Researcher: A phenylalanine sits where a strand gives way to a loop at this site on our target, a FeoA-like domain from a Mycobacterium ferrous iron transporter.

The target sequence: MADLAPGTGAQIVAFAPAISADVANRLRHLGFRPGIQVTKLRTAPLGDPSVYRLLGYDTCLRKNEAAQIEIADQHDRVLP

The starting nanobody: QVQLVESGGGLVQAGGSLRLSCAASGRTSSIYLTAWFRQAPGKEREFVAAVLSTGNTLYADSVKGRFTISRDNAKNTVFLQMNSLKPEDTAVYYCAALLRPAEYYDEKKYDYWGQGTQVTVSS

The two are predicted to dock like this:
């Protein structure tokens, strides 16, 4: 999710398998779950954190947190 | 209810190829994601590859670049093309269906399973 372009959205697929339980619990509490639609709104002037919109509200994640969220559509393409 | 039937397993020499098929029947429109898992003797069942209903694909690091998952929606069939096979790919391969979004790598989240098909890669 960290590499999502500002102004674009994706669907959350899962957390990275190696994610720590504490980070996973925090992200779930914020509403990040498989199947949730998320939009990256903007990145702070220093390049981190970024603002994400989900479930009708906005929240900030640092790059190392957002990198733990796997998304569908913007990273890899399905080969036919 | 969904039924899954695997086919295409067999014996192959290292460096060879096999194509596995997973035929789905029943309420197949309810499937969010179809996956392949494998279990070698004495090991835990591990995730191999998945295709989402959206067409996006997911791969375990150990098979990226060698395996390709695809879907033929007209036949409700998911394929696993396995190239550059290694002896460590020897396992029973299972097809599984996930009806709602959940962690694709966690076998405990899956709702339906096939019977498995044996793949044996000789050195």
């Amino acid at each position: 999710m960290a590499d999502l372009a500002p102004g674009t959205g994706a669907q959350i697929v899962a957390f990275a398998p190696a994610i720590s339980a504490d980070v996973a619990n925090r992200l779930r509490h914020l509403g990040f779950r498989p199947g949730i639609q998320v939009t990256k709104l903007r990145t702070a002037p220093l390049g981190d954190p970024s603002v994400y919109r989900l479930l009708g509200y906005d929240t900030c994640l640092r790059k190392n947190e957002a990198a733990q969220i796997e998304i569908a559509d913007q990273h890899d393409r399905v080969l036919p | 209810q969904v039924q899954l039937v695997e086919s295409g397993g067999g014996l192959v020499q290292a460096g060879g190829s096999l194509r596995l098929s997973c035929a789905a029947s029943g309420r197949t429109s309810s499937i969010y994601l179809t996956a392949w898992f494998r279990q070698a003797p004495g090991k835990e069942r591990e995730f191999v590859a998945a295709v989402l209903s959206t067409g996006n694909t997911l791969y375990a690091d150990s098979v990226k670049g060698r395996f390709t998952i695809s879907r033929d929606n007209a036949k409700n069939t998911v394929f696993l093309q396995m190239n550059s096979l290694k002896p460590e790919d020897t396992a029973v391969y299972y097809c599984a269906a996930l009806l709602r979004p959940a962690e694709y790598y966690d076998e405990k989240k899956y709702d339906y399973w096939g019977q498995g098909t044996q793949v044996t890669v000789s050195s």

Numbering runs sequentially along each chain, with no antibody scheme. How does the nanobody sit?

Modeller: Every structure and binding effect here is predicted, and none is measured. In the binder's CDR3, Y105 hydrogen-bonds to the backbone of that phenylalanine, target F15, while Y104 covers the same strand and P101 rests on P34 and G35. Binder E103 forms a salt bridge with target R28. From CDR2, N56 meets target A72 and L58 meets V13. Each round is compared with the parent, the best design so far.

Researcher: What do G55N and Y104K do to the binder?

Modeller: Computed binding goes down sharply, and no reliable pose emerges. G55 has no steady contact, but Y104 packs on target V13, A14 and E70 and hydrogen-bonds to E70. Lysine probably cannot replace that broad ring, though either change could be responsible.

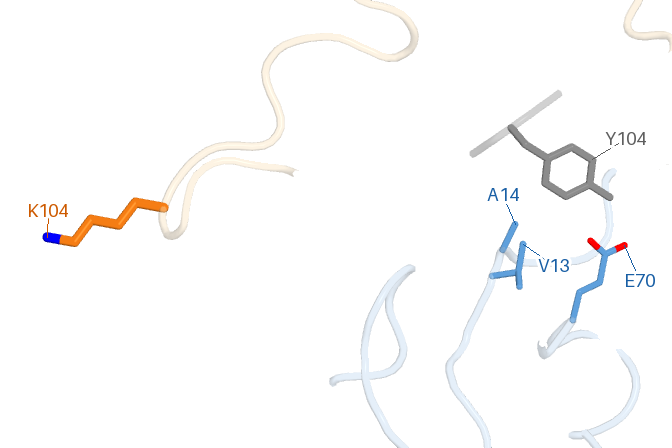
Y104K by target V13, A14 and E70, with the old side chain gray, the new one orange and target residues blue. Dashes in these pictures mark polar contacts in a single prediction; a bond that most other predictions lack is treated as absent in the text.

Researcher: And Y32S in CDR1 with P101R?

Modeller: The pair scores far below the parent, with its placement uncertain. Y32 only grazes target Q11, I12 and V13. P101 fits against P34 and G35, an uncharged patch that may suit a long, charged arginine poorly.

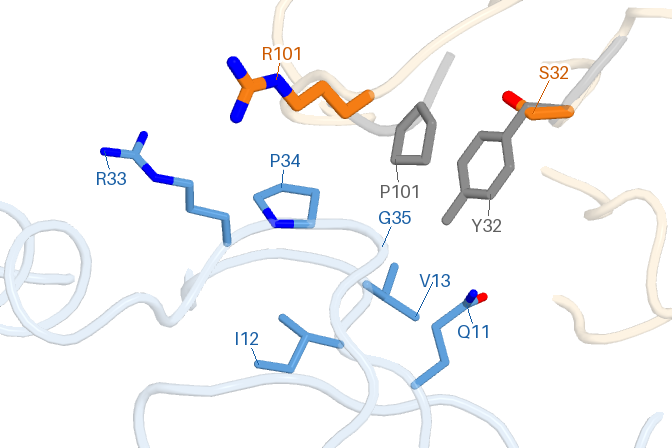
P101R and Y32S near target Q11, V13, P34 and G35.

Researcher: What about L52I in CDR2 with Y105H?

Modeller: The modelled interaction gets much weaker, leaving no dependable pose. L52 hardly reaches target V13 and A72, whereas Y105 packs on F15 and P17 besides making its backbone bond. The smaller histidine may not manage both jobs.

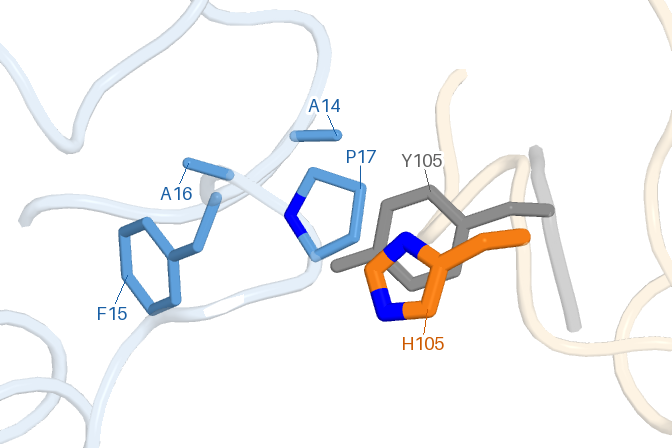
Y105H beside target F15 and P17.

Researcher: G55Y with P101I?

Modeller: That is predicted to be very harmful, and the binder finds no clear position. Isoleucine keeps the nonpolar character that faces target P34 and G35 but lacks proline's backbone constraint. Tyrosine might also strain CDR2, since glycine allows unusual bends.

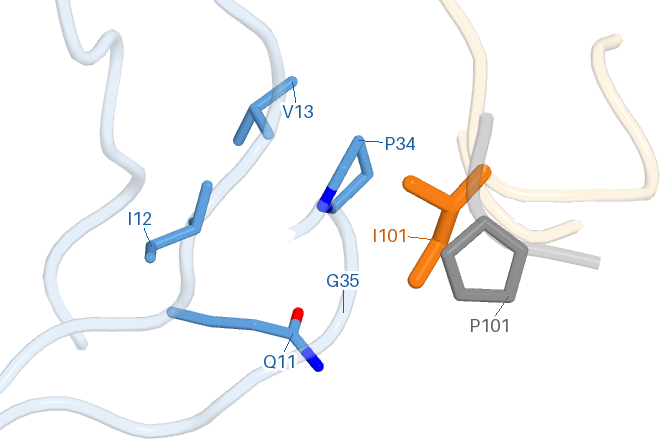
P101I beside target P34 and G35.

Researcher: How does Y104R fare alone?

Modeller: It scores far below the parent and yields no trustworthy complex. Arginine could in principle pair with target E70, so charge alone seems a poor substitute for tyrosine's combination of that hydrogen bond with packing on V13 and A14.

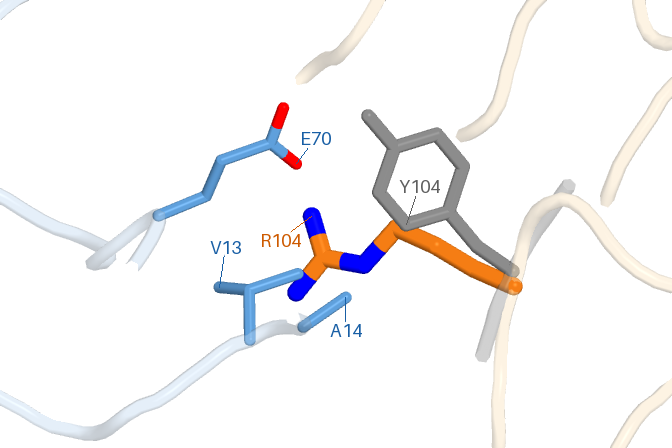
Y104R near target V13, A14 and E70.

Researcher: And P101Y with Y104K?

Modeller: Computed binding goes down steeply, with no settled pose. The binder gives up both the proline against target P34 and the ring over V13 and A14. Their separate costs cannot be told apart.

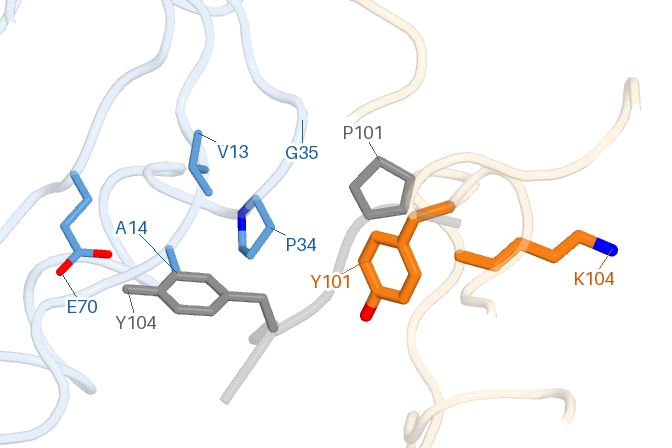
P101Y and Y104K near target V13, A14, P34, G35 and E70.

Researcher: What happens with E103D and Y105S?

Modeller: The modelled interaction gets far weaker, and the arrangement is unresolved. Aspartate keeps E103's charge but may be too short to reach target R28. Serine keeps a hydroxyl but removes the ring that lies on F15 and P17.

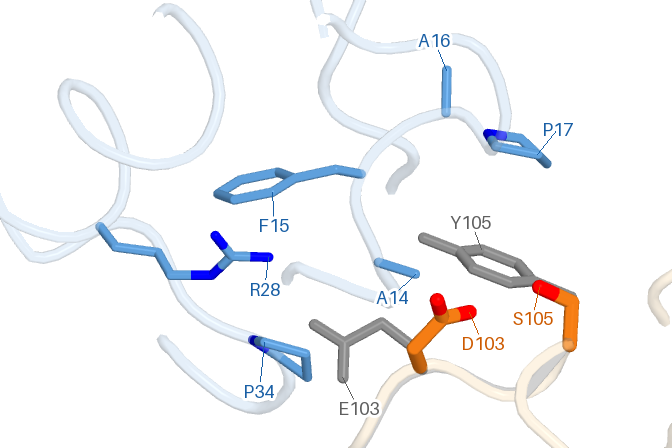
Y105S and E103D near target F15, P17 and R28.

Researcher: Y32S with G55R?

Modeller: Together they are predicted to be strongly harmful, with no credible pose. Y32 only brushes the target and G55 has no lasting contact, so the contacts don't explain this. Loop shape may be involved.

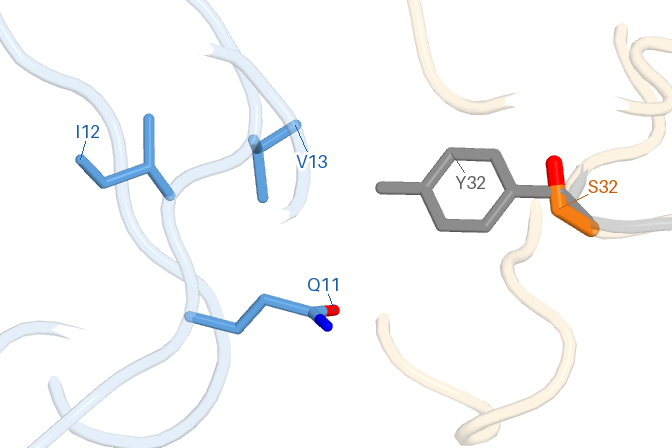
Y32S near target Q11, I12 and V13.

Researcher: N56G with Y105E?

Modeller: This variant scores well below the parent and cannot be placed with confidence. Glycine removes the side chain that meets target A72. Glutamate puts a charge where the ring meets nonpolar F15 and P17, a likely mismatch.

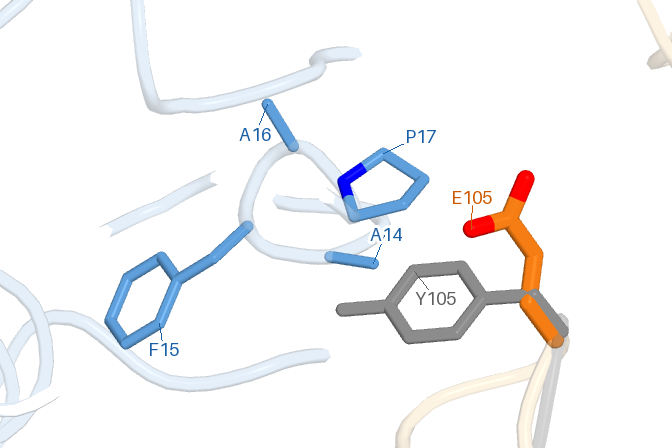
Y105E beside target F15 and P17.

Researcher: What about T57W in CDR2 with A102F in CDR3?

Modeller: The modelled interaction gets stronger, and this becomes the parent. T57 only skims target V78, but W57 packs along the loop at D73, Q74 and H75 and forms a backbone-to-backbone hydrogen bond with D73. F102, like the alanine, scarcely touches V13 and P34. The broad tryptophan looks the likelier contributor, though neither change is isolated.

The pose also shifts. Binder Y32 now packs on target G35, T54 hydrogen-bonds to Q11, and N56 bonds to the D73 backbone. P101 loses its G35 contact, and E103 loses its salt bridge.

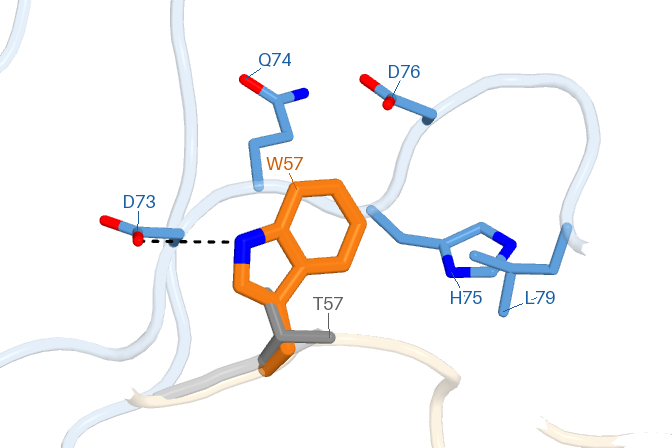
T57W beside target D73, Q74, H75 and D76.

Researcher: On that parent, Y104I with Y105L?

Modeller: Computed binding goes down a long way, and no convincing pose remains. Both replacements are hydrophobic, but their side chains cannot make the tyrosines' hydrogen bonds to target E70 and the F15 backbone. Nonpolar bulk alone appears insufficient.

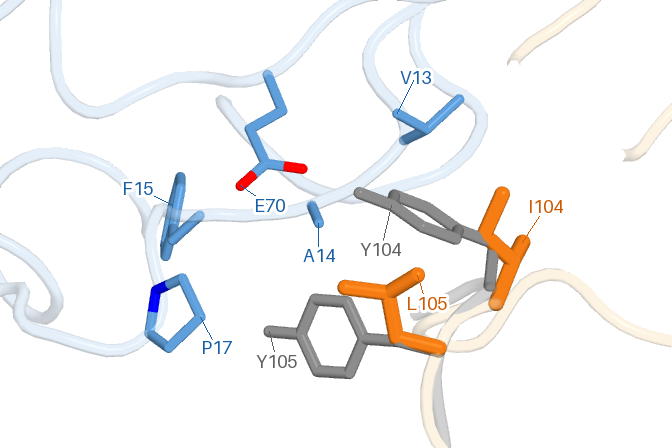
Y104I and Y105L near target V13, A14, F15, P17 and E70.

Researcher: And N56P with Y105L?

Modeller: The result scores far below the parent, its position in doubt. N56 packs on target A72 and bonds to the D73 backbone, and proline could distort the binder's loop right beside W57. Losing Y105's ring on A14 and P17 might equally account for it.

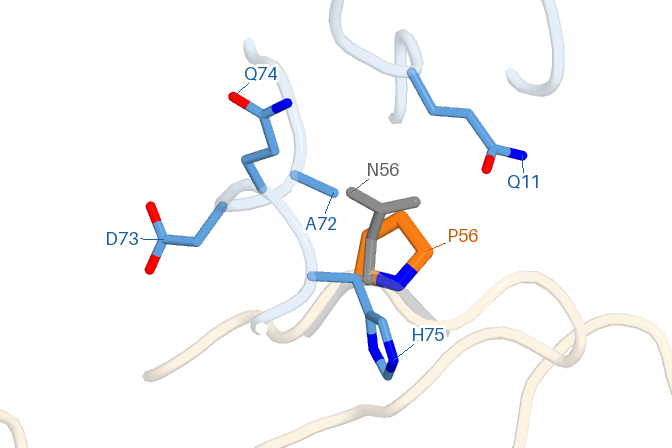
N56P near target A72, D73 and Q74.

Researcher: P101E by itself?

Modeller: It is predicted to be severely harmful, with no firm pose. P101 packs on target P34, and glutamate replaces that compact ring with a flexible, charged chain. Arginine, isoleucine and tyrosine also fare badly here, albeit in pairs, so proline's shape or rigidity may be what matters.

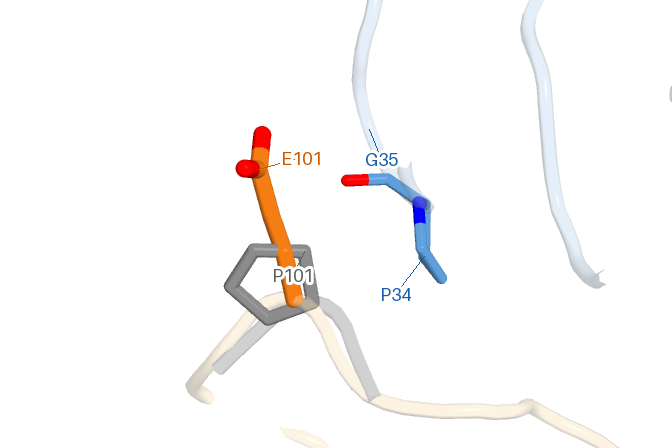
P101E beside target P34 and G35.

Researcher: What does Y32W do?

Modeller: It is predicted to be harmless, scoring about level, so the parent stays. Y32 packs on target G35 and hydrogen-bonds to its backbone. W32 instead bonds to Q11 and spreads across Q11, V13 and G35. Binder P101 regains G35 and Y104 gains a backbone bond with V13, but T54 loses its bond to Q11. The gains and losses seem to cancel.

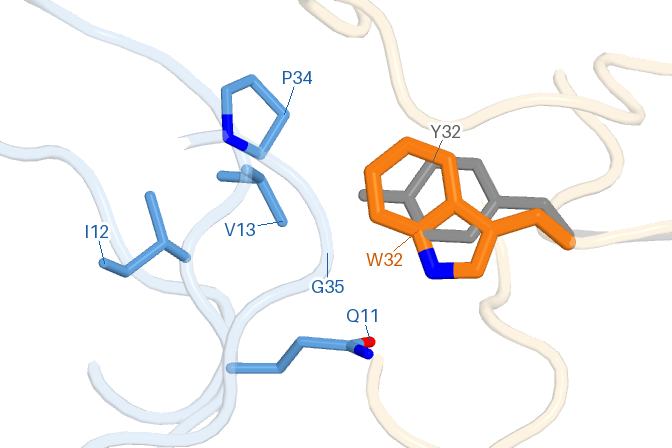
Y32W near target Q11, V13 and G35.

Researcher: And Y32L?

Modeller: The modelled interaction gets much weaker, with no reliable placement. Leucine offers neither a flat ring against target G35 nor a side-chain hydrogen bond. Tyrosine and tryptophan offer both, which may explain the difference.

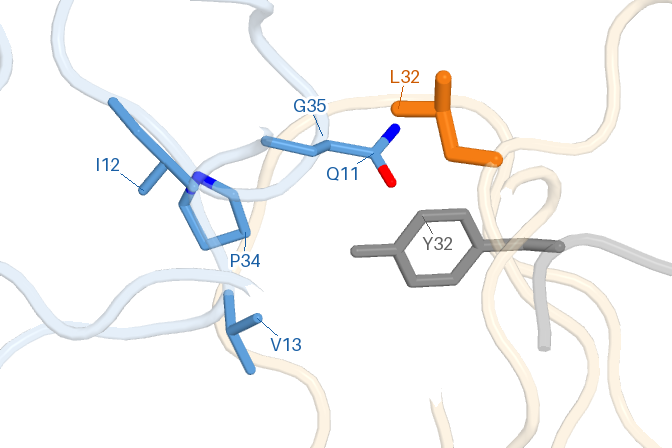
Y32L near target Q11, V13 and G35.

Researcher: What about N56A with E103N?

Modeller: Computed binding goes up, and both changes carry forward. E103 packs on target A14 and P34, while N103 keeps A14 and hydrogen-bonds to the F15 backbone. With the salt bridge already gone, a neutral amide plausibly suits this spot better. A56 gives up the D73 bond and only brushes A72 and D73. Binder L52 now packs on target V13, and Y104 gains a backbone bond to it. Neither change can take sole credit.

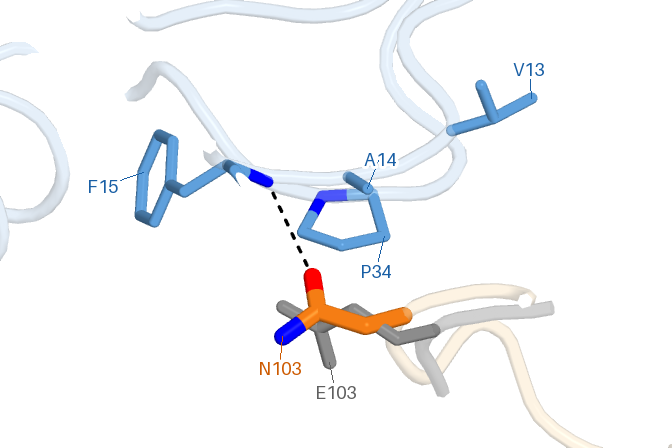
E103N near target A14, F15 and P34.

Researcher: And Y32W on this parent?

Modeller: It is predicted to be helpful and is kept. W32 again covers target Q11, V13 and G35 and bonds to Q11, while T54 loses its bond there. In this parent Y32 packs on G35 without a hydrogen bond, so there may be less to give up. The same change can depend on its surroundings.

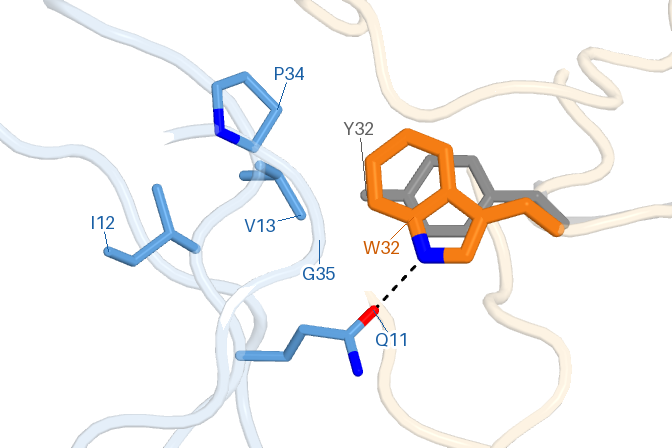
Y32W near target Q11, V13 and G35.

Researcher: Which design is best overall?

Modeller: The one carrying Y32W, N56A, T57W, A102F and E103N. It scores far above the start, with a confidently predicted interface.

Its sequence: QVQLVESGGGLVQAGGSLRLSCAASGRTSSIWLTAWFRQAPGKEREFVAAVLSTGAWLYADSVKGRFTISRDNAKNTVFLQMNSLKPEDTAVYYCAALLRPFNYYDEKKYDYWGQGTQVTVSS

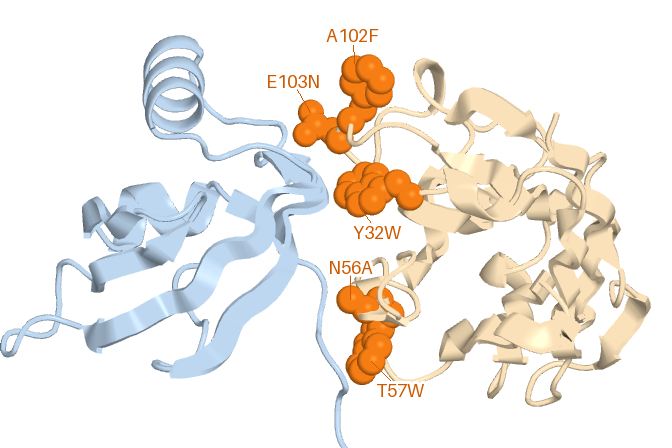
The final complex, with the target pale blue, the binder pale orange and the changed side chains as orange spheres.

Researcher: So what does this target want from a binder?

Modeller: The predictions favor broad rings and hydrogen bonds to the target's backbone. Binder Y104 covers target V13 and A14 and bonds to E70, while Y105 packs on A14 and P17. Both Y105 and the neutral N103 bond to the F15 backbone. Tryptophans suit the flanks, with W32 on target Q11, V13 and G35 and W57 along D73 to D76. Binder L52 and L58 add nonpolar packing on V13, and P101 fits against P34 and G35.

The predictions disfavor charge at binder positions 101 and 104, and leucine at 32. Replacing G55 or Y105 also looks risky, though that evidence comes only from paired changes. The salt bridge to target R28 appears dispensable in the final pose.